The binder covered a patch of strands and loops on a DUF5666 domain-containing protein from Paraburkholderia, including a glycine-rich loop and a neighbouring stretch containing prolines.

Target sequence: MMKKLILGAILTIAAAAAHAGDALQISDLGATVYGGGGNGYVTGTATNTTTTRIQTATIAINLLDASGAIVGTTSATATGIEPGQQWKFRAPTTQPYNRAAVASVTAS

Starting antibody Fv: VH: QVQLVQSGAEVKKPGASVKVSCKASGYTFTDYYMHWVRQAPGQGLEWMGRIAPYNGDTKYAPRLQDRVTMTRDTSTSTVYMELSSLRSEDTAVYYCARFPTPDGDYWGQGTTVTVSS VL: DVVMTQSPLSLPVTLGQPASISCKSSQSLLDDEGYSVLNWFQQRPGQSPRRLIYEASNRDSGVPDRFSGSGSGTDFTLKISRVEAEDVGVYYCMQFMELPYTFGQGTRLEIK

The predicted pose of the binder on its target:
């Protein structure tokens, strides 16, 4: 059953961001793509690696074509992430793309 | 406010072609697939195909693949659906629609195409 | 093609009473993350369709909470806890997992 096209989601090293961006460690970046490309989710795991509760977190994601050009963006948001807690996020995708990269992480 | 506004009703003879337009406003046109769905009188819904407006990529239902063409004009935020070699069974209301998960769905008002001799 | 089969096709309901519509798919709609990629649409008389439910059980914004979806994989149900006059119309399930996307035949809900 071919429900998912694996686009070889590539973890991009996050740009130097505000200190809050270091609070969440992203792993397992992947994608679920329905019906012939781009329609689905970018998925991953974000872990609060600090000793304090994160009230609000946003993961911004760039969708890239084969040449590395940005063809779209998406994001995922959560609230109330306790120290050491994992958040299994999904960011919706509405258009075709080749791969996804984390653009920024905001936590407060 | 998201709106999808379609062109007006059409009356066609068998063998002709029809081109229906769908103008989008109130959102970033290139971020979302546009679908076409039709409904024959008294019948259910049939998915015809979809277009990705950012690059024009299309997927069509196999039943219609050799007769349907979808295009877009990003400068006017408009999608077009053209159906050729019309038959009486193509008489239907034609809808453009945006229904991504999880964002809200939006449908055009529908365009009636009547194919009669 | 994935075949979507609805039952009943005609559903007369007394105002204020519950309604239940079944939808079955010819193959699993379950994605790798455990979500069922199944939509429910409502079409009121003379109007364009409107999505009520996505991923089998998630209500769209603005949809009254008397509407609920359930089920997973191949068997799905739309329920209306208390039917109101404005609920008259045709209800369609739709699989959004594989091309070509396909709808059920529709269930016509009427007040008796």
């Amino acid at each position: 059953m071919m429900k998912k096209l694996i686009l070889g989601a590539i973890l991009t090293i996050a740009a130097a961001a505000a200190h809050a961006g270091d609070a969440l460690q992203i792993s397992d970046l992947g994608a679920t793509v329905y019906g012939g490309g781009g329609n689905g989710y970018v998925t991953g795991t974000a872990t609060n690696t600090t000793t304090t509760r994160i009230q609000t977190a946003t993961i911004a994601i760039n969708l890239l074509d084969a040449s590395g050009a940005i063809v779209g963006t998406t994001s995922a948001t959560a609230t109330g992430i306790e120290p050491g807690q994992q958040w299994k996020f999904r960011a919706p995708t509405t258009q075709p793309y080749n791969r996804a990269a984390v653009a920024s992480v905001t936590a407060s | 406010q998201v709106q999808l506004v379609q062109s007006g009703a059409e009356v066609k003879k068998p063998g002709a072609s029809v081109k229906v337009s769908c103008k989008a406003s109130g959102y970033t046109f290139t971020d979302y697939y546009m679908h076409w769905v039709r409904q024959a009188p008294g019948q259910g819904l049939e998915w015809m195909g979809r277009i990705a407006p950012y690059n024009g990529d299309t997927k069509y239902a196999p039943r219609l693949q050799d007769r349907v063409t979808m295009t877009r004009d990003t400068s006017t935020s408009t999608v077009y659906m053209e159906l050729s070699s019309l038959r009486s069974e193509d008489t239907a209301v034609y809808y453009c629609a945006r229904f991504p998960t999880p964002d809200g769905d939006y449908w055009g008002q529908g365009t009636t195409v009547t194919v009669s001799s | 093609d994935v075949v979507m089969t609805q039952s009943p096709l005609s559903l007369p309901v007394t105002l204020g009473q519950p309604a239940s519509i079944s939808c079955k798919s010819s193959q699993s709609l379950l994605d790798d993350e455990g979500y069922s990629v199944l939509n429910w649409f409502q079409q009121r008389p003379g109007q364009s369709p409107r999505r009520l439910i996505y991923e089998a059980s998630n209500r769209d914004s603005g949809v009254p909470d008397r509407f609920s979806g359930s089920g997973s994989g191949t068997d799905f149900t739309l329920k209306i806890s208390r039917v109101e006059a404005e609920d008259v119309g045709v209800y369609y399930c739709m699989q959004f997992m594989e091309l070509p996307y396909t709808f059920g035949q529709g269930t016509r809900l009427e007040i008796k």

Residues were numbered sequentially along each chain, not by an antibody scheme. All complex structures were predicted, and every effect on binding was computed from them rather than measured.

At the start, heavy-chain Tyr33 spanned the target's Gly37–Asn39 and Thr94–Pro96 segments. Light-chain Asp31 hydrogen-bonded to target Tyr34, while light-chain Glu55 formed a hydrogen bond with target Tyr41 and a salt bridge with Arg90. Each step modified the best design so far, the parent sequence.

Step 1, light-chain p.Ser28Glu/p.Leu99Ser, was predicted to weaken binding. Ser28 had no stable contact, whereas Leu99 had rested against target Gly35 and Gly36. A small polar serine may have covered that exposed backbone less well, but the variant could not be placed reliably on the target.

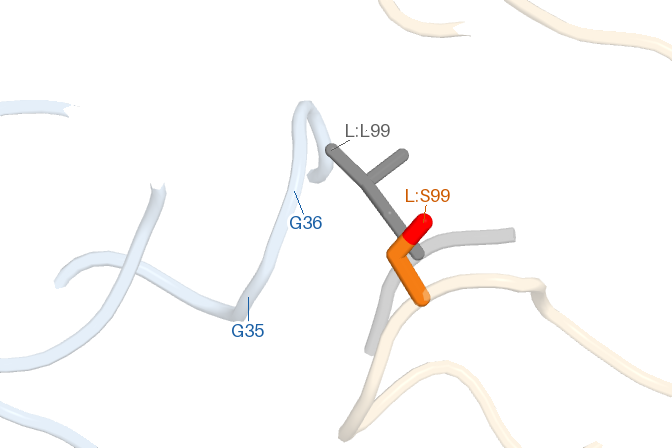
Light-chain p.Leu99Ser, with the old side chain gray, the new one orange, and target Gly35 and Gly36 blue. Each close-up shows one of several predicted models, with close polar atoms joined by dashes; the text counts only contacts that most of the models share.

In step 2, light-chain p.Asp31Ile/p.Glu55Gln/p.Phe96Ser gave much lower predicted affinity. No dependable binding geometry emerged. Isoleucine could not supply the side-chain hydrogen bond to target Tyr34, glutamine lacked the charge to pair with Arg90, and serine lacked the ring that had covered Asn39. Any of these losses could have mattered.

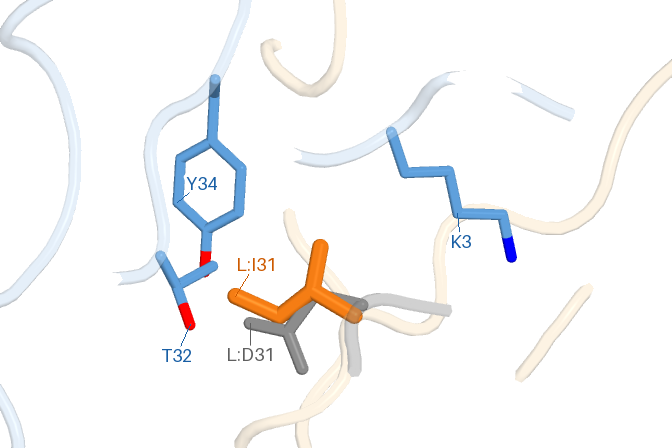
Light-chain p.Asp31Ile, overlaid on the parent's pose, with target Lys3, Thr32 and Tyr34.

Step 3 combined heavy-chain p.Tyr32Glu/p.Pro102Ile with light-chain p.Asp32Ala, and the modelled interface deteriorated sharply. Heavy-chain Tyr32 had lain against target Thr94 and Pro102 against target Pro92, while light-chain Asp32 only grazed target Lys4. Losing the aromatic surface or proline's rigidity was a plausible cause, though the new contacts remained uncertain.

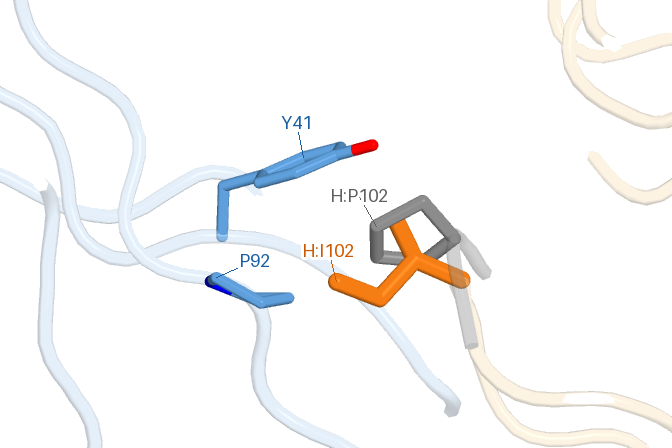
Heavy-chain p.Pro102Ile beside target Tyr41 and Pro92.

Heavy-chain p.Asp31Phe/p.Tyr33His, step 4, was predicted to impair binding. Asp31 had bonded to target Thr94 through its backbone, which another residue could in principle do. Tyr33 had hydrogen-bonded to the target Gly37 backbone and touched Gly38, Asn39, Thr94 and Pro96. The smaller histidine may not have spanned that site, but no trustworthy pose was available to check.

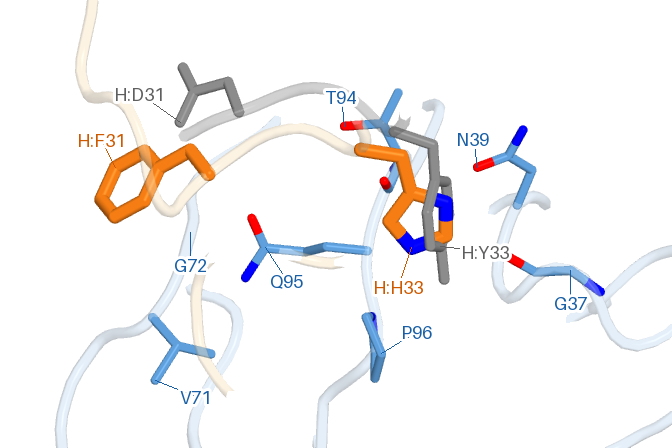
Heavy-chain p.Asp31Phe/p.Tyr33His near target Gly37, Asn39, Val71, Thr94 and Pro96.

Step 5 paired heavy-chain p.Tyr54Arg with light-chain p.Met97Leu and was predicted to strengthen binding. Arg54 kept the contact with target Val71 and added a hydrogen bond to Gln95, as suits a long aliphatic stem with a polar tip. Leu97 retained the backbone bond to target Gly35 and also touched Met1. Elsewhere, the heavy-chain Tyr33 hydrogen bond moved from target Gly37 to Gly38. Neither mutation could be credited alone, and both entered the parent sequence.

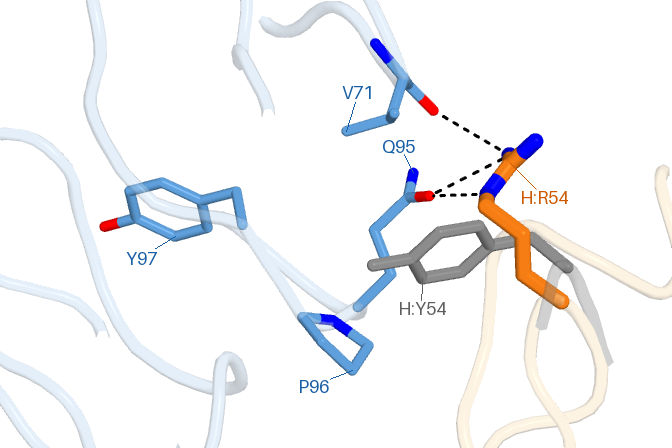
Heavy-chain p.Tyr54Arg with target Val71, Gln95, Pro96 and Tyr97.

With heavy-chain p.Tyr33Phe/p.Ala52Asp in step 6, predicted affinity was far lower. Phenylalanine lacked the hydroxyl for the bond to the target Gly38 backbone, and aspartate put a charge where Ala52 had met the nonpolar ring of target Pro96. Either could have explained why the complex was poorly defined.

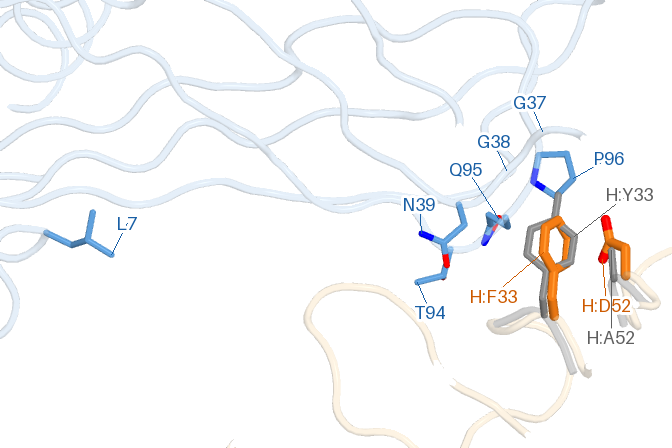
Heavy-chain p.Tyr33Phe/p.Ala52Asp among target Gly37–Asn39 and Thr94–Pro96.

Step 7, heavy-chain p.Pro100Glu with light-chain p.Leu97Pro, was predicted to weaken binding greatly. Pro100 had only brushed target Asn39 and Thr94, but Leu97 had shared a backbone hydrogen bond with target Gly35. Proline lacks an amide hydrogen and restricts the backbone, so it may have distorted this light-chain loop. The prediction was too uncertain to confirm that.

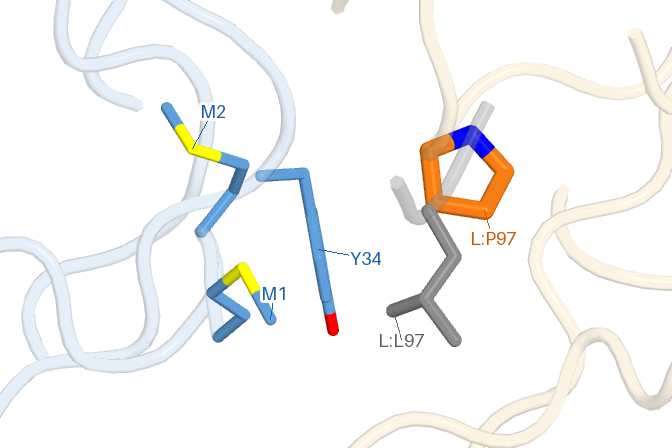
Light-chain p.Leu97Pro near target Met1, Met2 and Tyr34.

After light-chain p.Glu33Tyr/p.Leu99Gln in step 8, the modelled interface deteriorated severely, leaving no reliable arrangement. Glu33 had contacted target Thr43, and Leu99 target Gly35. As in step 1, a polar replacement for Leu99 accompanied a loss, although the bulky new tyrosine could equally have been responsible.

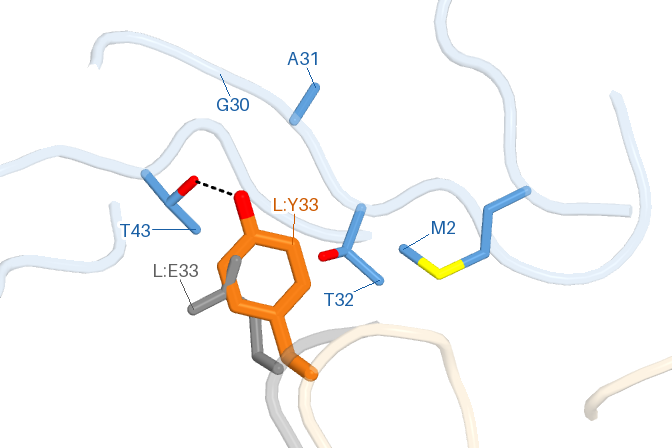
Light-chain p.Glu33Tyr with target Met2, Thr32 and Thr43.

Step 9 introduced heavy-chain p.Pro100Thr and light-chain p.Tyr35Trp, which were predicted to impair binding substantially. Thr100 settled against target Thr94, and Trp35 stayed on target Arg90. However, heavy-chain Pro102 lost target Tyr41, and light-chain Asp32 and Tyr101 lost target Met2 and Gly35, respectively. A looser loop or a larger ring may have displaced these neighbours.

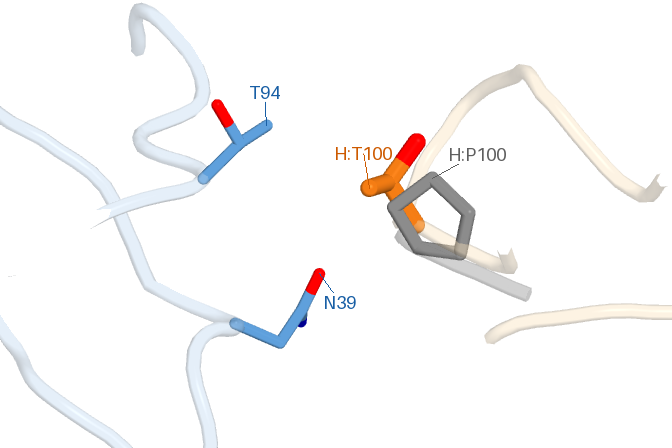
Heavy-chain p.Pro100Thr beside target Asn39 and Thr94.

In step 10, heavy-chain p.Asp31Phe/p.Tyr33Asp with light-chain p.Glu98Gln lowered predicted affinity steeply. Glu98 had made only marginal contact with target Gly35, whereas Tyr33 had bridged two target segments. A short, charged aspartate seemed unlikely to replace that ring, though the variant's own contacts could not be established.

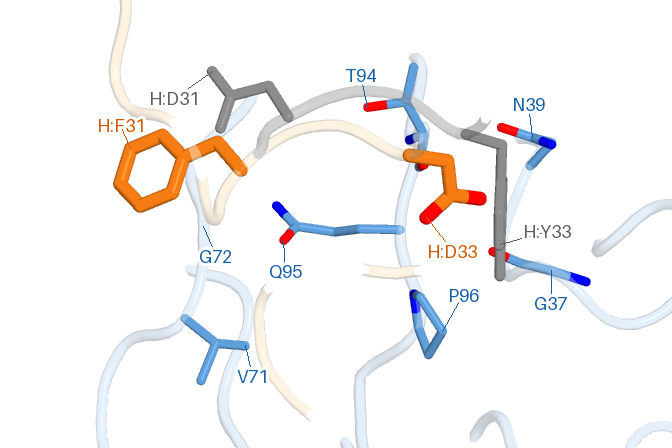
Heavy-chain p.Asp31Phe/p.Tyr33Asp near target Gly37, Asn39, Val71 and Thr94–Pro96.

Heavy-chain p.Tyr33Trp and light-chain p.Tyr35Gln, step 11, were predicted to weaken binding severely. No convincing complex formed in the model. Tryptophan was aromatic but wider than tyrosine and lacked its hydroxyl, while glutamine removed the ring lying against target Arg90. Both changes may have spoiled the fit.

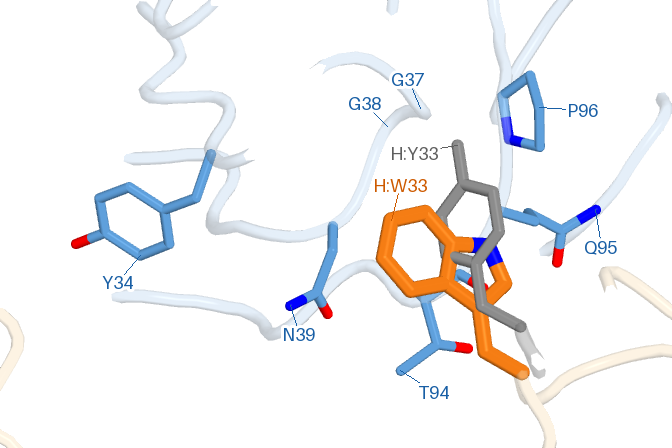
Heavy-chain p.Tyr33Trp with target Tyr34, Gly37–Asn39 and Thr94–Pro96.

Step 12 joined heavy-chain p.Arg54Asn to light-chain p.Tyr35Phe/p.Leu99Lys, and predicted affinity was much lower. Asparagine was perhaps too short to reach both target Val71 and Gln95. Phenylalanine dropped a hydroxyl near target Arg90, and lysine brought a charge to the leucine site over Gly35. With the pose unresolved, these remained possibilities.

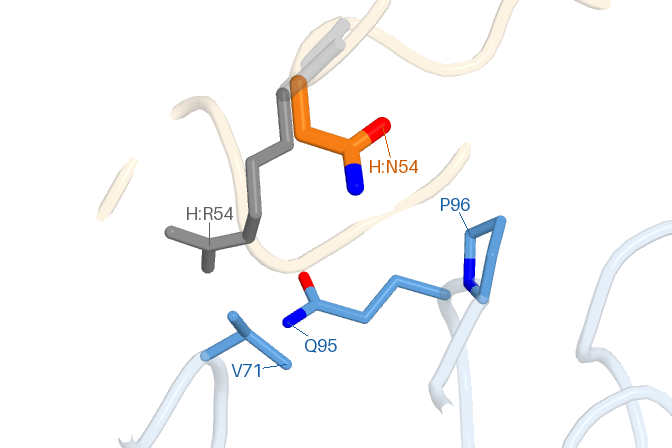
Heavy-chain p.Arg54Asn beside target Val71, Gln95 and Pro96.

Step 13 combined heavy-chain p.Asp31Ser with light-chain p.Val37Ala/p.Leu97Met, and the modelled interface improved. Ser31 kept the backbone bond to target Thr94. Ala37 still touched target Tyr34, and the restored Met97 now lay against that ring instead of bonding to Gly35. Heavy-chain Arg50 gained a hydrogen bond to the target Gly36 backbone, and both it and light-chain Tyr101 met target Gly37, although heavy-chain Tyr33 lost its bond to target Gly38. The smaller alanine may have let the glycine-rich loop settle differently, but it was not tested alone. All three mutations passed into the parent sequence.

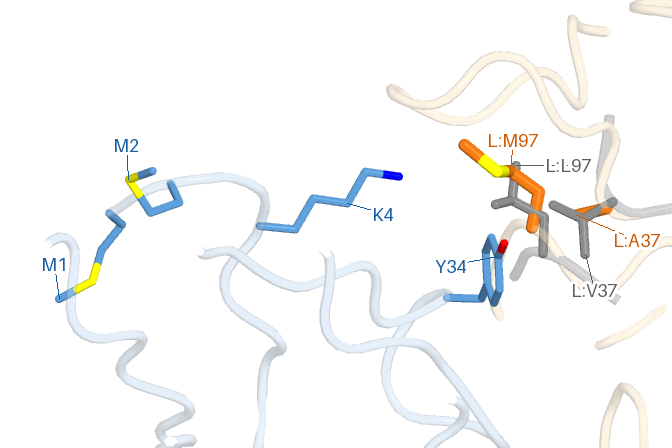
Light-chain p.Val37Ala/p.Leu97Met with target Met1, Met2, Lys4 and Tyr34.

In step 14, heavy-chain p.Ser31Asp/p.Arg54Tyr with light-chain p.Glu33Gln left predicted affinity about unchanged. Tyr54 kept target Val71 but lost the hydrogen bonds to Gln95 and Pro96. Gln33 kept target Thr43 but lost a salt bridge to Lys3. New contacts, including a bond from light-chain Asp32 to target Thr32, may have compensated. Ser31 and Arg54 thus appeared dispensable in this combination, and the parent sequence was retained.

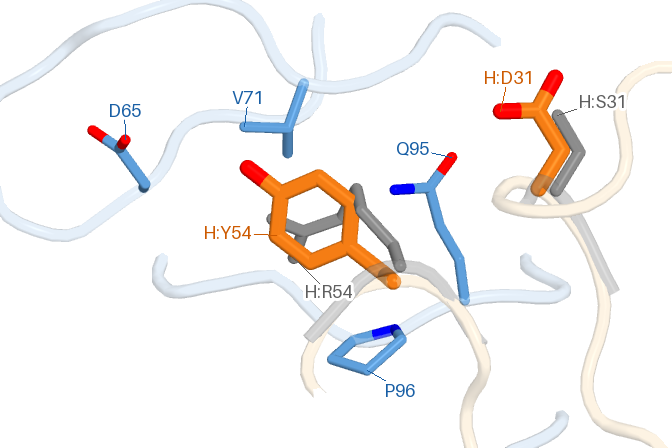
Heavy-chain p.Ser31Asp/p.Arg54Tyr near target Asp65, Val71, Gln95 and Pro96.

Step 15, heavy-chain p.Thr101Trp with light-chain p.Asp32Trp, was predicted to impair binding greatly. Trp101 traded a backbone bond to target Asn39 for packing and a hydrogen bond with Tyr41, and Trp32 bonded to target Ala31 and Thr32. Meanwhile, light-chain Tyr101 lost its hold on target Gly37 and Gly38. The large rings may have gained their local contacts at the expense of the fit around that loop.

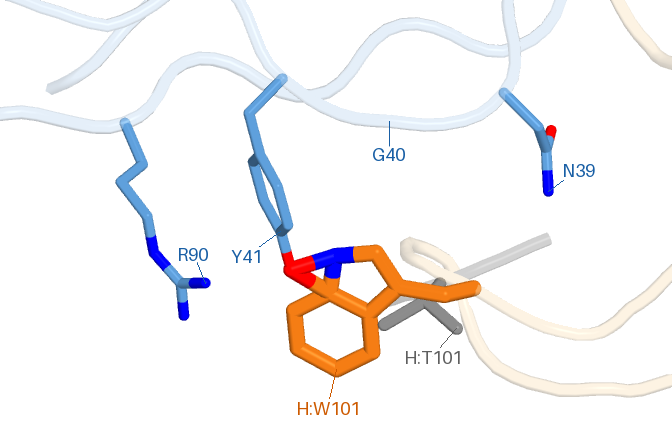
Heavy-chain p.Thr101Trp with target Asn39, Gly40, Tyr41 and Arg90.

With heavy-chain p.Arg54Trp/p.Asn55Asp and light-chain p.Asp32Thr in step 16, the modelled interface deteriorated sharply. Trp54 lay against target Gln95 and Pro96 without arginine's hydrogen bonds, Asp55 made no lasting contact, and Thr32 of the light chain bonded to target Thr32. Heavy-chain Tyr33 lost its backbone bond to target Thr94 and its packing against Thr94 and Gln95, which probably outweighed the gains.

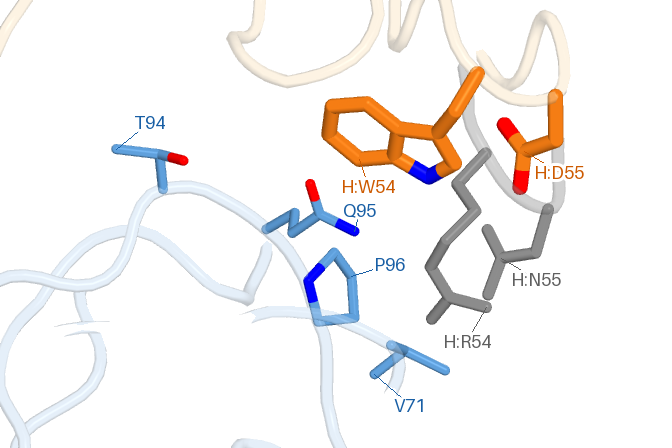
Heavy-chain p.Arg54Trp/p.Asn55Asp beside target Val71 and Thr94–Pro96.

Heavy-chain p.Ser31Phe/p.Thr101Tyr with light-chain p.Tyr35Phe, step 17, gave far lower predicted affinity. Phe31 reached target Val71–Thr73, Tyr101 of the heavy chain met target Thr94 instead of bonding to Asn39, and Phe35 remained on target Arg90. Heavy-chain Tyr33 again lost its backbone bond to target Thr94, while heavy-chain Arg50 and Ala52 lost packing against target Gly37 and Pro96. Added bulk may have shifted the heavy-chain loops.

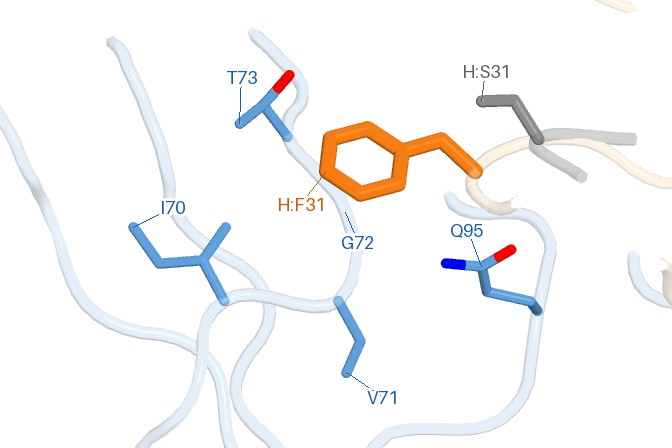
Heavy-chain p.Ser31Phe near target Ile70–Thr73 and Gln95.

Step 18, heavy-chain p.Arg54Tyr/p.Asn55Ser with light-chain p.Met97Leu, was predicted to weaken binding. Tyr54 retained only target Val71, Ser55 had no persistent partner, and Leu97 stayed on target Tyr34. Hydrogen bonds from heavy-chain Thr101 to target Asn39 and from light-chain Tyr101 to target Gly38 disappeared. Step 14 had tolerated Tyr54 and those same losses, so they did not fully explain this result.

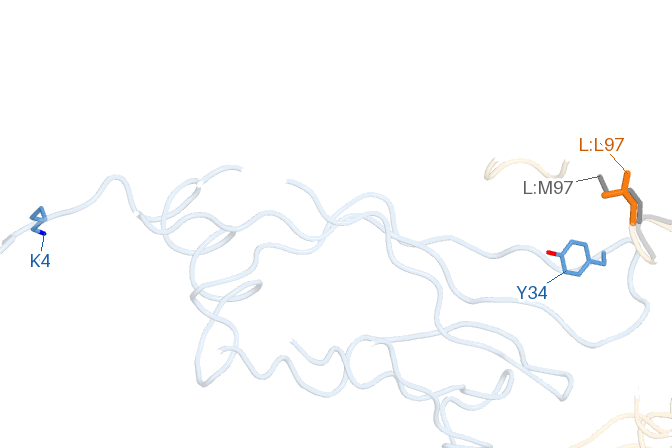
Light-chain p.Met97Leu with target Lys4 and Tyr34.

The best design was the parent sequence from step 13, which differed from the start by heavy-chain p.Asp31Ser/p.Tyr54Arg and light-chain p.Val37Ala. Its predicted binding was much stronger than at the start, with moderate confidence in the modelled interface.

Final sequence: VH: QVQLVQSGAEVKKPGASVKVSCKASGYTFTSYYMHWVRQAPGQGLEWMGRIAPRNGDTKYAPRLQDRVTMTRDTSTSTVYMELSSLRSEDTAVYYCARFPTPDGDYWGQGTTVTVSS VL: DVVMTQSPLSLPVTLGQPASISCKSSQSLLDDEGYSALNWFQQRPGQSPRRLIYEASNRDSGVPDRFSGSGSGTDFTLKISRVEAEDVGVYYCMQFMELPYTFGQGTRLEIK

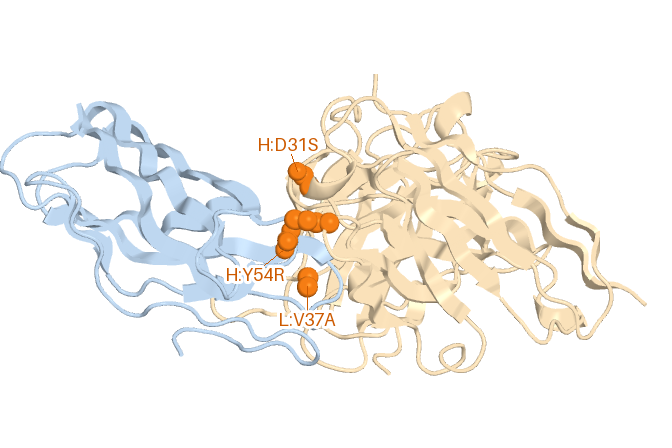
The whole final complex, with the target pale blue, the binder pale orange and the side chains that differ from the start as orange spheres.

Overall, the predictions favored a binder that held the target's glycine-rich loop and its Thr94–Pro96 segment together. On the heavy-chain side, this meant tyrosine at 33 with its backbone bond to target Thr94, a small Ala52 against target Pro96, Arg50 bonding to the glycine loop, and prolines at 100 and 102. Arginine at 54 offered both packing and hydrogen bonds, although tyrosine was tolerated in one combination.

On the light-chain side, the favored design surrounded target Tyr34 with Asp31, Ala37, Phe96 and Met97, met target Arg90 with acidic Glu55 and aromatic Tyr35, and covered the glycines with Leu99 and Tyr101. The predictions disfavored variants that replaced heavy-chain Tyr33, made light-chain 99 polar, or put large rings at heavy-chain 31 or 101, even where new contacts appeared. Because every step carried several mutations, these preferences were inferred from combinations.